Side-chain swaps in a minibinder against a Thermococcus PIN domain protein

The target is a putative nucleotide binding protein from Thermococcus that contains a PIN domain.

Target sequence: MVPVINDIVFSEFLFHYIALKTGVSPFTIKKRGEIGKVILTEEPKDFLNQFHVLPTDDEVLEVSYGLIRKHNLLPNDAIILATCLVFEVRNFGTLDSDLKQAGEKEGLNVLP

Starting binder, 77 residues: MSPREERGQRLALLMMLYVAAKRAGDTDTKQLVVNAFSMSLSERRRNAERFRRAYERYLAGEVPVSEERFIELLLKN

Predicted starting complex, target first:
């Protein structure tokens, strides 16, 4: 099975990519007006094309709202979990213990 | 660092590894990186030496993260 990602995971990647390319906080790069200089190339897009990127549509958002209430999840985690439920992704990888527990309660096979 | 931040940093490092391997025509390393996202912890441990070699080849001197830290991030559950 090819691992899936969504908009939230994509966003987290790019945040850290900026830090790794520059050696400084992405917030500092933003203050310098230099984000566009860091994200010039197709490199991060080529990597993401190896993974199935699932959309955050209206159904995902509606489901995520319920998951926030049910599992005490912060919004980004709730959107990730909702994406899995809406698109029936049964195998789900996370290092976040709260998200792992919520996924298991929703019947997902949470990968290590 | 929080587990969520470590997940993001691991993803970014694997992304950079993939891109460098692609540029070098290193299909084995490209596939190793893609596979990493479905590997169990046991599988990541079994492949740790491959990841170390990939770091040495492509990331050493390119990122502020040491080899030891990269492997630590990779082997976290």
């Amino acid at each position: 099975m090819v691992p899936v990602i969504n908009d939230i995971v994509f966003s987290e990647f790019l945040f850290h990519y900026i830090a790794l390319k520059t050696g400084v906080s992405p917030f500092t790069i933003k203050k310098r007006g230099e984000i566009g200089k860091v994200i010039l190339t197709e490199e991060p897009k080529d990597f993401l094309n190896q993974f199935h990127v699932l959309p955050t549509d209206d159904e995902v958002l509606e489901v995520s709202y319920g998951l926030i209430r049910k599992h005490n999840l912060l919004p980004n985690d709730a959107i990730i979990l909702a994406t899995c439920l809406v698109f029936e992704v049964r195998n789900f990888g996370t290092l976040d213990s709260d998200l792992k527990q919520a996924g298991e309660k929703e019947g997902l096979n949470v990968l290590p | 660092m929080s587990p969520r931040e470590e997940r993001g940093q691991r993803l970014a490092l694997l992304m950079m590894l993939y891109v460098a391997a692609k540029r070098a025509g290193d299909t084995d390393t490209k596939q190793l990186v893609v596979n990493a996202f479905s590997m169990s912890l046991s599988e990541r441990r079994r492949n740790a030496e491959r990841f170390r070699r990939a770091y040495e080849r492509y990331l050493a001197g390119e990122v502020p993260v040491s080899e030891e830290r990269f492997i630590e991030l990779l082997l976290k559950n």

All structures and outcomes here were computed, and none has been confirmed by experiment.

The first variant was M15V+K76Q. In the binder's first helix, M15 lay against target F13 and F47, while K76, near the tail, only grazed target L95. The variant was predicted to bind worse and was dropped. Its placement on the target was too uncertain to read contacts from. Valine may be too short to reach those aromatic rings, though the swaps were not tested separately.

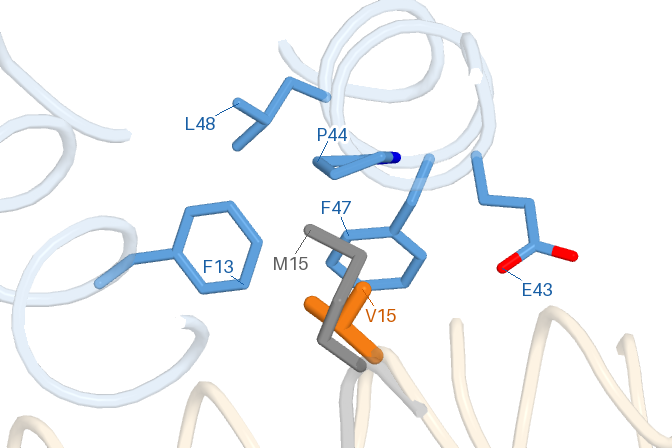
M15V near target F13 and F47, with the old side chain gray, the new one orange and target residues blue. Here and below, any dashes link polar atoms that lie close in one sampled model; the discussion ignores those that don't recur across predictions.

Next came Y18W+V19I+K22R+S42A. In the first helix, Y18 touched target F47 and hydrogen-bonded to target Q50, V19 met target E43, and K22 brushed target D46. S42, in the third helix, had no steady partner. Predicted affinity rose sharply, and this became the parent sequence. W18 lost the hydrogen bond but covered target D46, F47 and Q50, I19 added target P44, and R22 formed a salt bridge with target D46. A42 stayed off the interface. Broader packing and a new charge pair probably helped, but no single swap can take the credit.

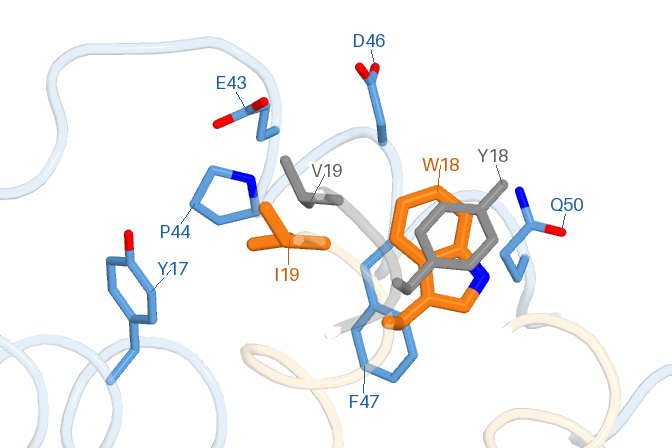
Y18W and V19I beside target E43, P44, D46, F47 and Q50.

I19H then replaced the isoleucine resting on target E43 and P44. This variant was expected to be a much weaker binder, so I19 stayed. No reliable complex emerged. A flat, polar ring may fit poorly where a branched hydrocarbon had nestled against proline.

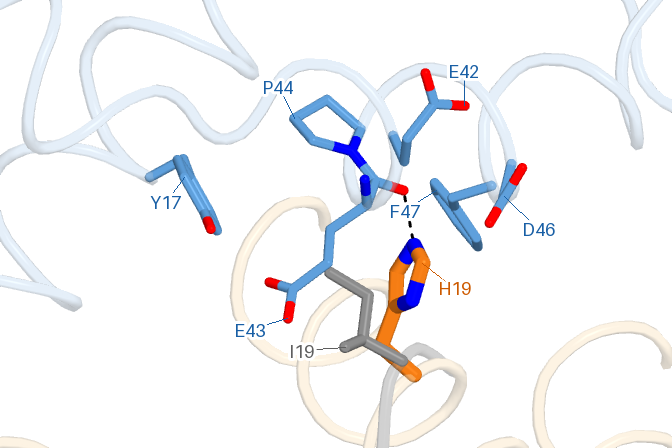
I19H near target E43 and P44.

Y58G removed a third-helix tyrosine that had no lasting contact with the target. Predicted binding improved, and the swap joined the parent sequence. G58 made no steady contact either, so the contacts do not explain the gain.

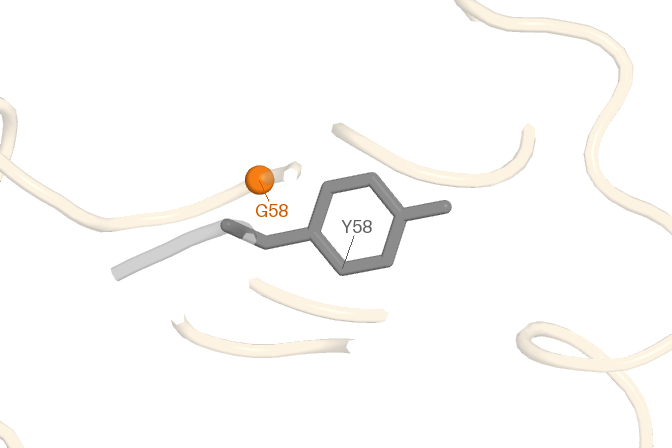
Y58G, with no target residue close enough to draw.

A12M+R23N changed two first-helix positions. A12 sat against target H16 and L20, and R23 formed a salt bridge with target E43. Predicted affinity fell steeply, and neither swap was kept. M12 met target Y17, L20 and K21 but not H16, and N23 had no partner. Although new hydrogen bonds appeared elsewhere, binder R4 lost its salt bridge to target D77, and binder R7 lost those to target E12 and D77. The longer methionine may have nudged the helix out of position.

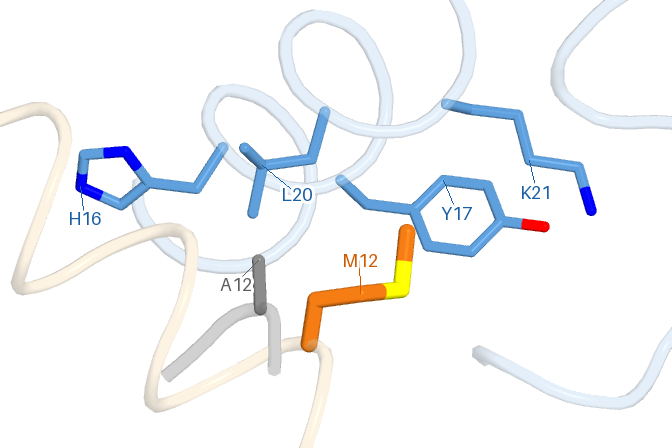
A12M among target H16, Y17, L20 and K21.

The next variant was R7G+G8A+R23W+R44T. R7 paired with target E12 and D77 and leaned on target T94, while R23 paired with target E43. G8 and R44 only skimmed target H16 and P112, respectively. It was predicted to bind far worse and was set aside. The model could not place it with confidence. Removing arginines that faced acidic residues is a plausible cause, though the other swaps may have contributed.

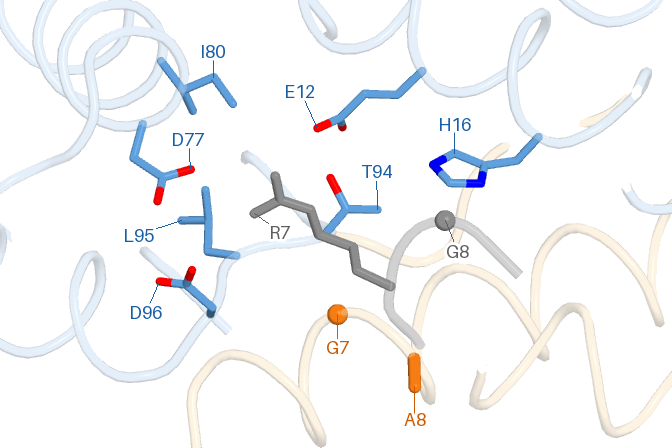
R7G and G8A near target E12, H16 and D77, with the variant laid onto the earlier design's pose.

F37Q altered a second-helix phenylalanine surrounded by target P3, F13, F47 and F51. Predicted binding was greatly reduced, and F37 remained. There was no trustworthy pose to inspect, but a polar amide is likely a poor substitute for an aromatic ring in such a greasy pocket.

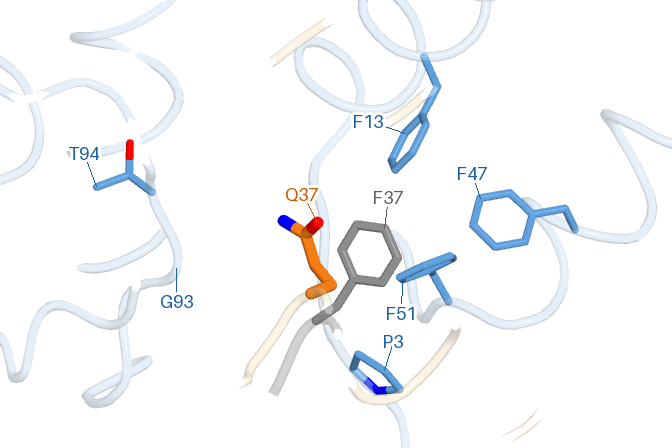
F37Q beside target P3, F13, F47 and F51.

A12I enlarged the alanine facing target H16 and L20, with no other change. The result was expected to be a far weaker binder and was discarded. Its binding mode was unresolved. The likely reading is that the binder's helix passes too close to the target here to admit a bulky, branched side chain.

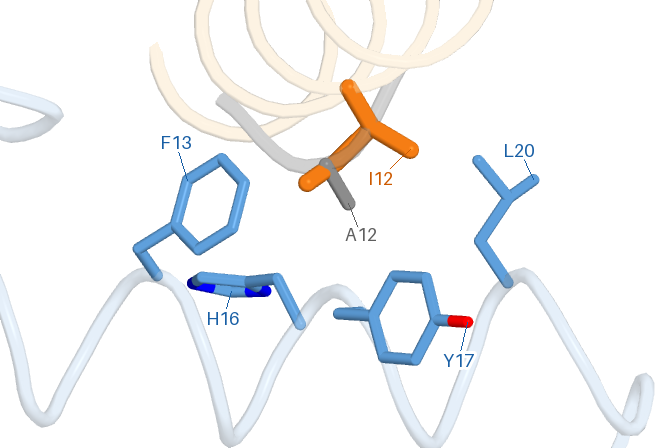
A12I near target H16 and L20.

R10L+A12S+M16G+R23Y fell entirely within the first helix. R10 had no steady partner, A12 touched target H16 and L20, M16 lay on target Y17 and L20, and R23 paired with target E43. Predicted affinity dropped heavily, leaving the parent sequence as it was. L10 reached target L95, S12 hydrogen-bonded to the backbone of target H16, and Y23 hydrogen-bonded to target E43. However, G16 hardly reached target L20, binder L13 lost that leucine, and binder R7 lost its salt bridges. The new contacts apparently could not repay these losses, and glycine may also have loosened the helix.

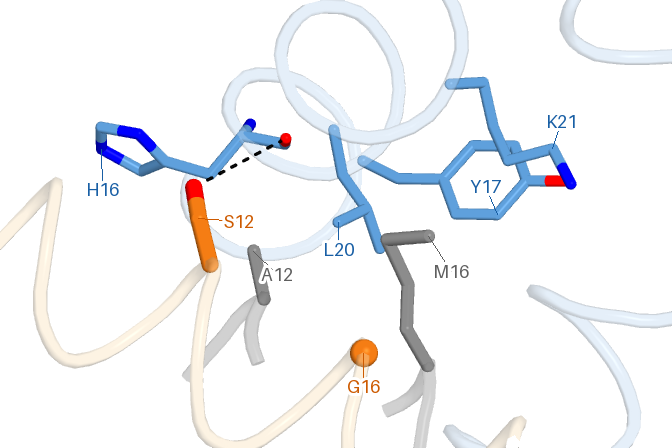
A12S and M16G facing target H16, Y17, L20 and K21.

In R10S+R22D+F37A+N77V, the residues replaced were the unengaged R10, the R22 paired with target D46, the F37 filling the aromatic pocket, and the terminal N77, which grazed target P112. This variant was predicted to bind much worse and was not kept. S10 and D22 had no steady partners, A37 only brushed target G93 and T94, and V77 picked up target L95. Emptying the pocket and putting an acid near target D46 could each have been costly.

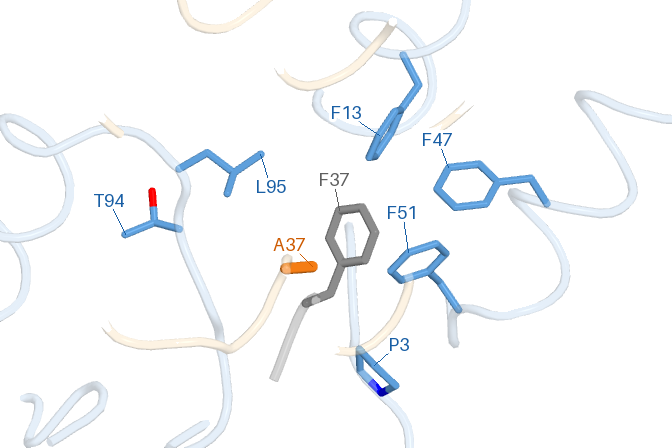
F37A near target P3, F13, F47 and F51.

L11A+P64D followed. First-helix L11 touched target F13 and T94, and P64, in a loop, rested on target L20. Predicted binding was reduced, so both swaps were dropped. A11 kept only target F13, and D64 had no lasting contact. Binder R7 again lost its salt bridges, and binder F37 lost target P3. Trading proline for a charged residue beside a leucine may have hurt, but its share cannot be separated from that of L11A.

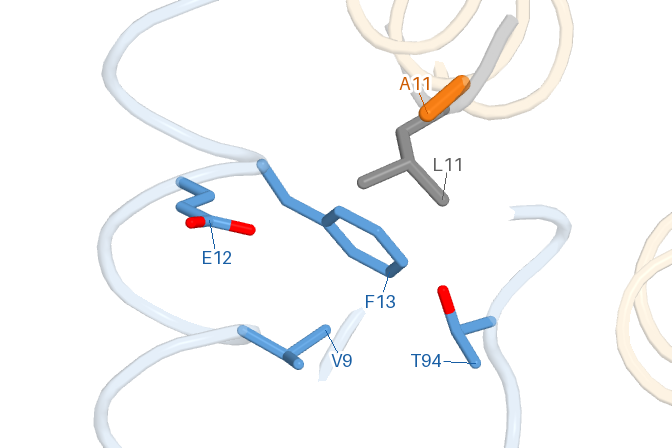
L11A near target F13 and T94.

I19A trimmed the side chain lying on target E43 and P44. Predicted affinity fell a long way, and isoleucine was retained. A19 held target E43 but not P44. Farther off, binder F37 lost target F13, and binder V63 and P64 lost target L20, which binder Q9 now touched. Together with I19H, this suggests that a sizeable aliphatic side chain here helps seat the whole binder.

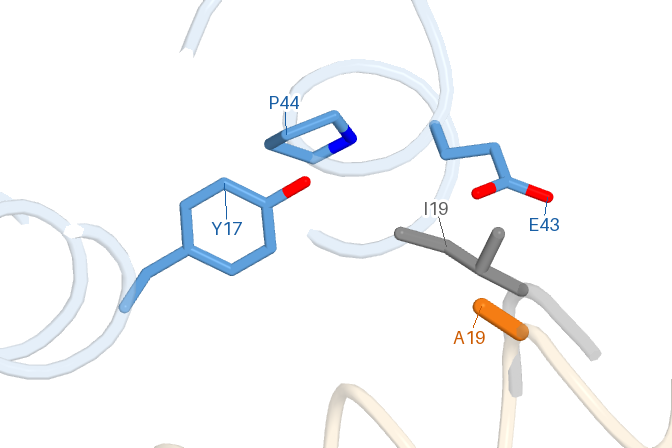
I19A beside target Y17, E43 and P44.

R44E reversed the charge of a third-helix residue that only just reached target P112. The variant was expected to be a much weaker binder and was rejected. E44 had no steady target contact, and losing so faint a touch does not explain the size of the drop. Repulsion from the target's acidic residues or a disturbance within the binder is possible.

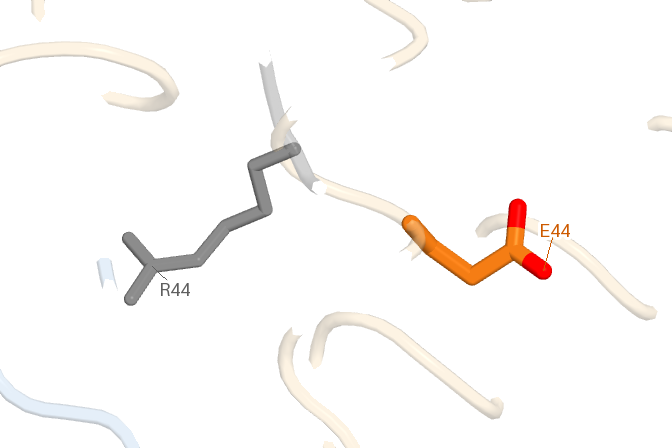
R44E, with the old binder laid onto the new pose and no target residue close enough to draw.

L11N+A36F combined a change at L11, which touched target F13 and T94, with one at second-helix A36, which had no steady partner. It was predicted to bind better and became the parent sequence. N11 kept target F13, F36 stayed off the target, and binder R4 gained a contact with target L74. These contacts give no clear reason for the gain, and neither swap was tried alone. Position 11 evidently did not have to be hydrophobic in this combination.

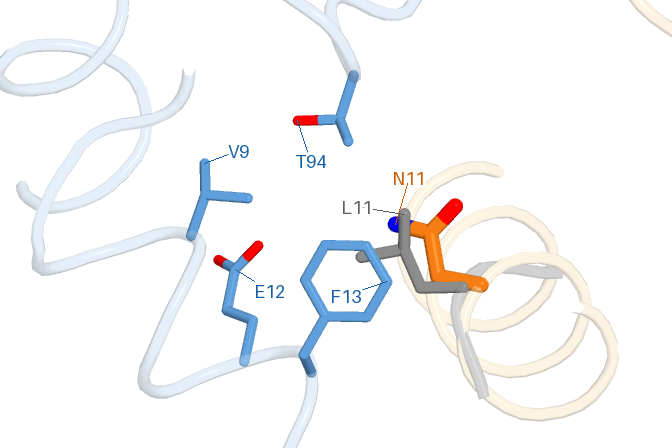
L11N near target E12, F13 and T94.

R10Q+F37V came next. By now R10 skimmed target T94, and F37 touched target P3, F13, F47, F51, G93 and T94. Predicted affinity fell, and the parent sequence stood. Q10 had no steady partner, and V37 retained only target P3 and F51. Binder R4 traded its contact with target L74 for a salt bridge to target E12. Valine is hydrophobic but probably too small to fill the pocket, in keeping with the other swaps at position 37.

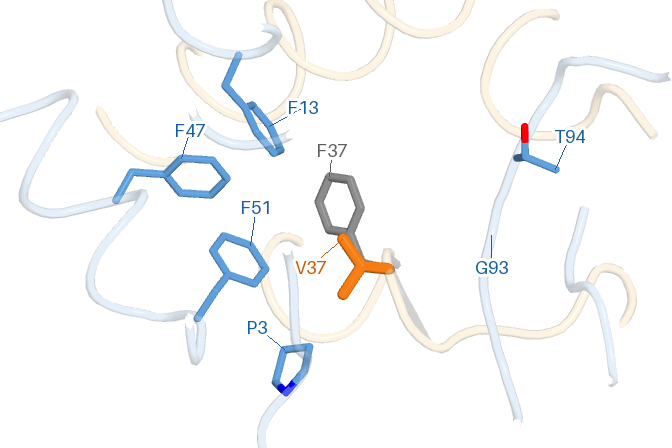
F37V among target P3, F13, F47 and F51.

V65I lengthened a loop residue that lightly touched target L20. Predicted binding was essentially unchanged, and valine was kept. I65 still only grazed that leucine, so the extra carbon seemingly found little to do. Binder R4 lost target L74 at no apparent cost.

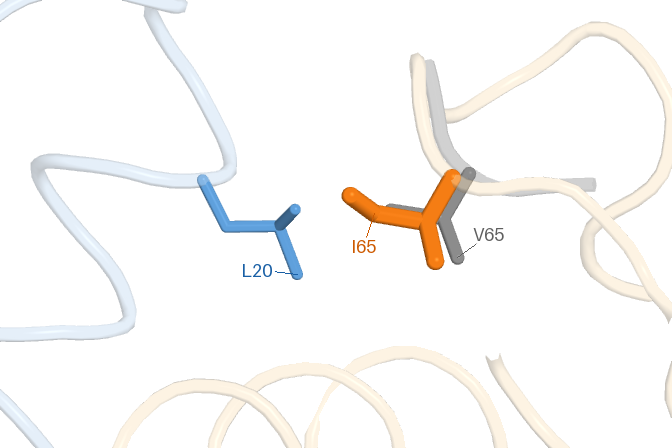
V65I near target L20.

The best design overall carried L11N+Y18W+V19I+K22R+A36F+S42A+Y58G. It had a confidently modelled interface and was predicted to bind far better than the starting binder.

Final sequence: MSPREERGQRNALLMMLWIAARRAGDTDTKQLVVNFFSMSLAERRRNAERFRRAYERGLAGEVPVSEERFIELLLKN

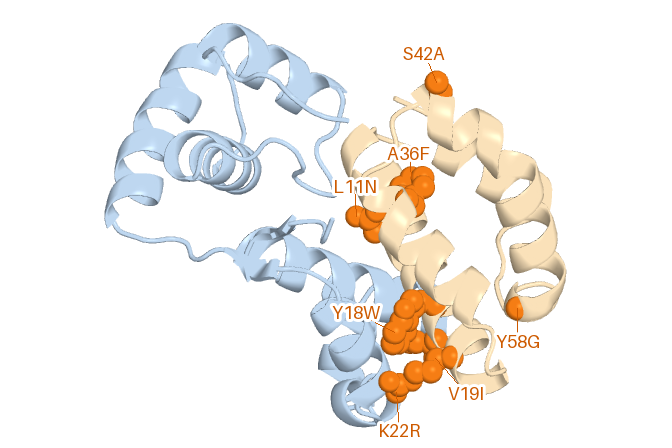
The final complex, with the target pale blue, the binder pale orange and side chains that differ from the start as orange spheres.

The predictions favor a binder that covers this target's hydrophobic face and offers arginines to the acidic residues around it. The target's aromatic patch is best served by a large ring at binder position 37, against target P3, F13, F47 and F51, with binder M15 and W18 alongside. Binder position 19 favors isoleucine against target E43 and P44, and position 12 favors alanine against target H16 and L20. Binder L13, M16, V63 and P64 complete the nonpolar cover of target L20. Binder R4 pairs with target D77, binder R7 with target E12, D77 and D96, binder R22 with target D46, and binder R23 with target E43, although none of these arginines was changed alone.

The predictions disfavor bulk at binder position 12, small or polar residues at 19 and 37, and an acid at 44. From combined swaps only, they also argue against shortening 15 or 16, placing acids at 22 or 64, and removing R7 or R23. Positions with little or no target contact still deserve testing, since Y58G and R44E both shifted predicted binding.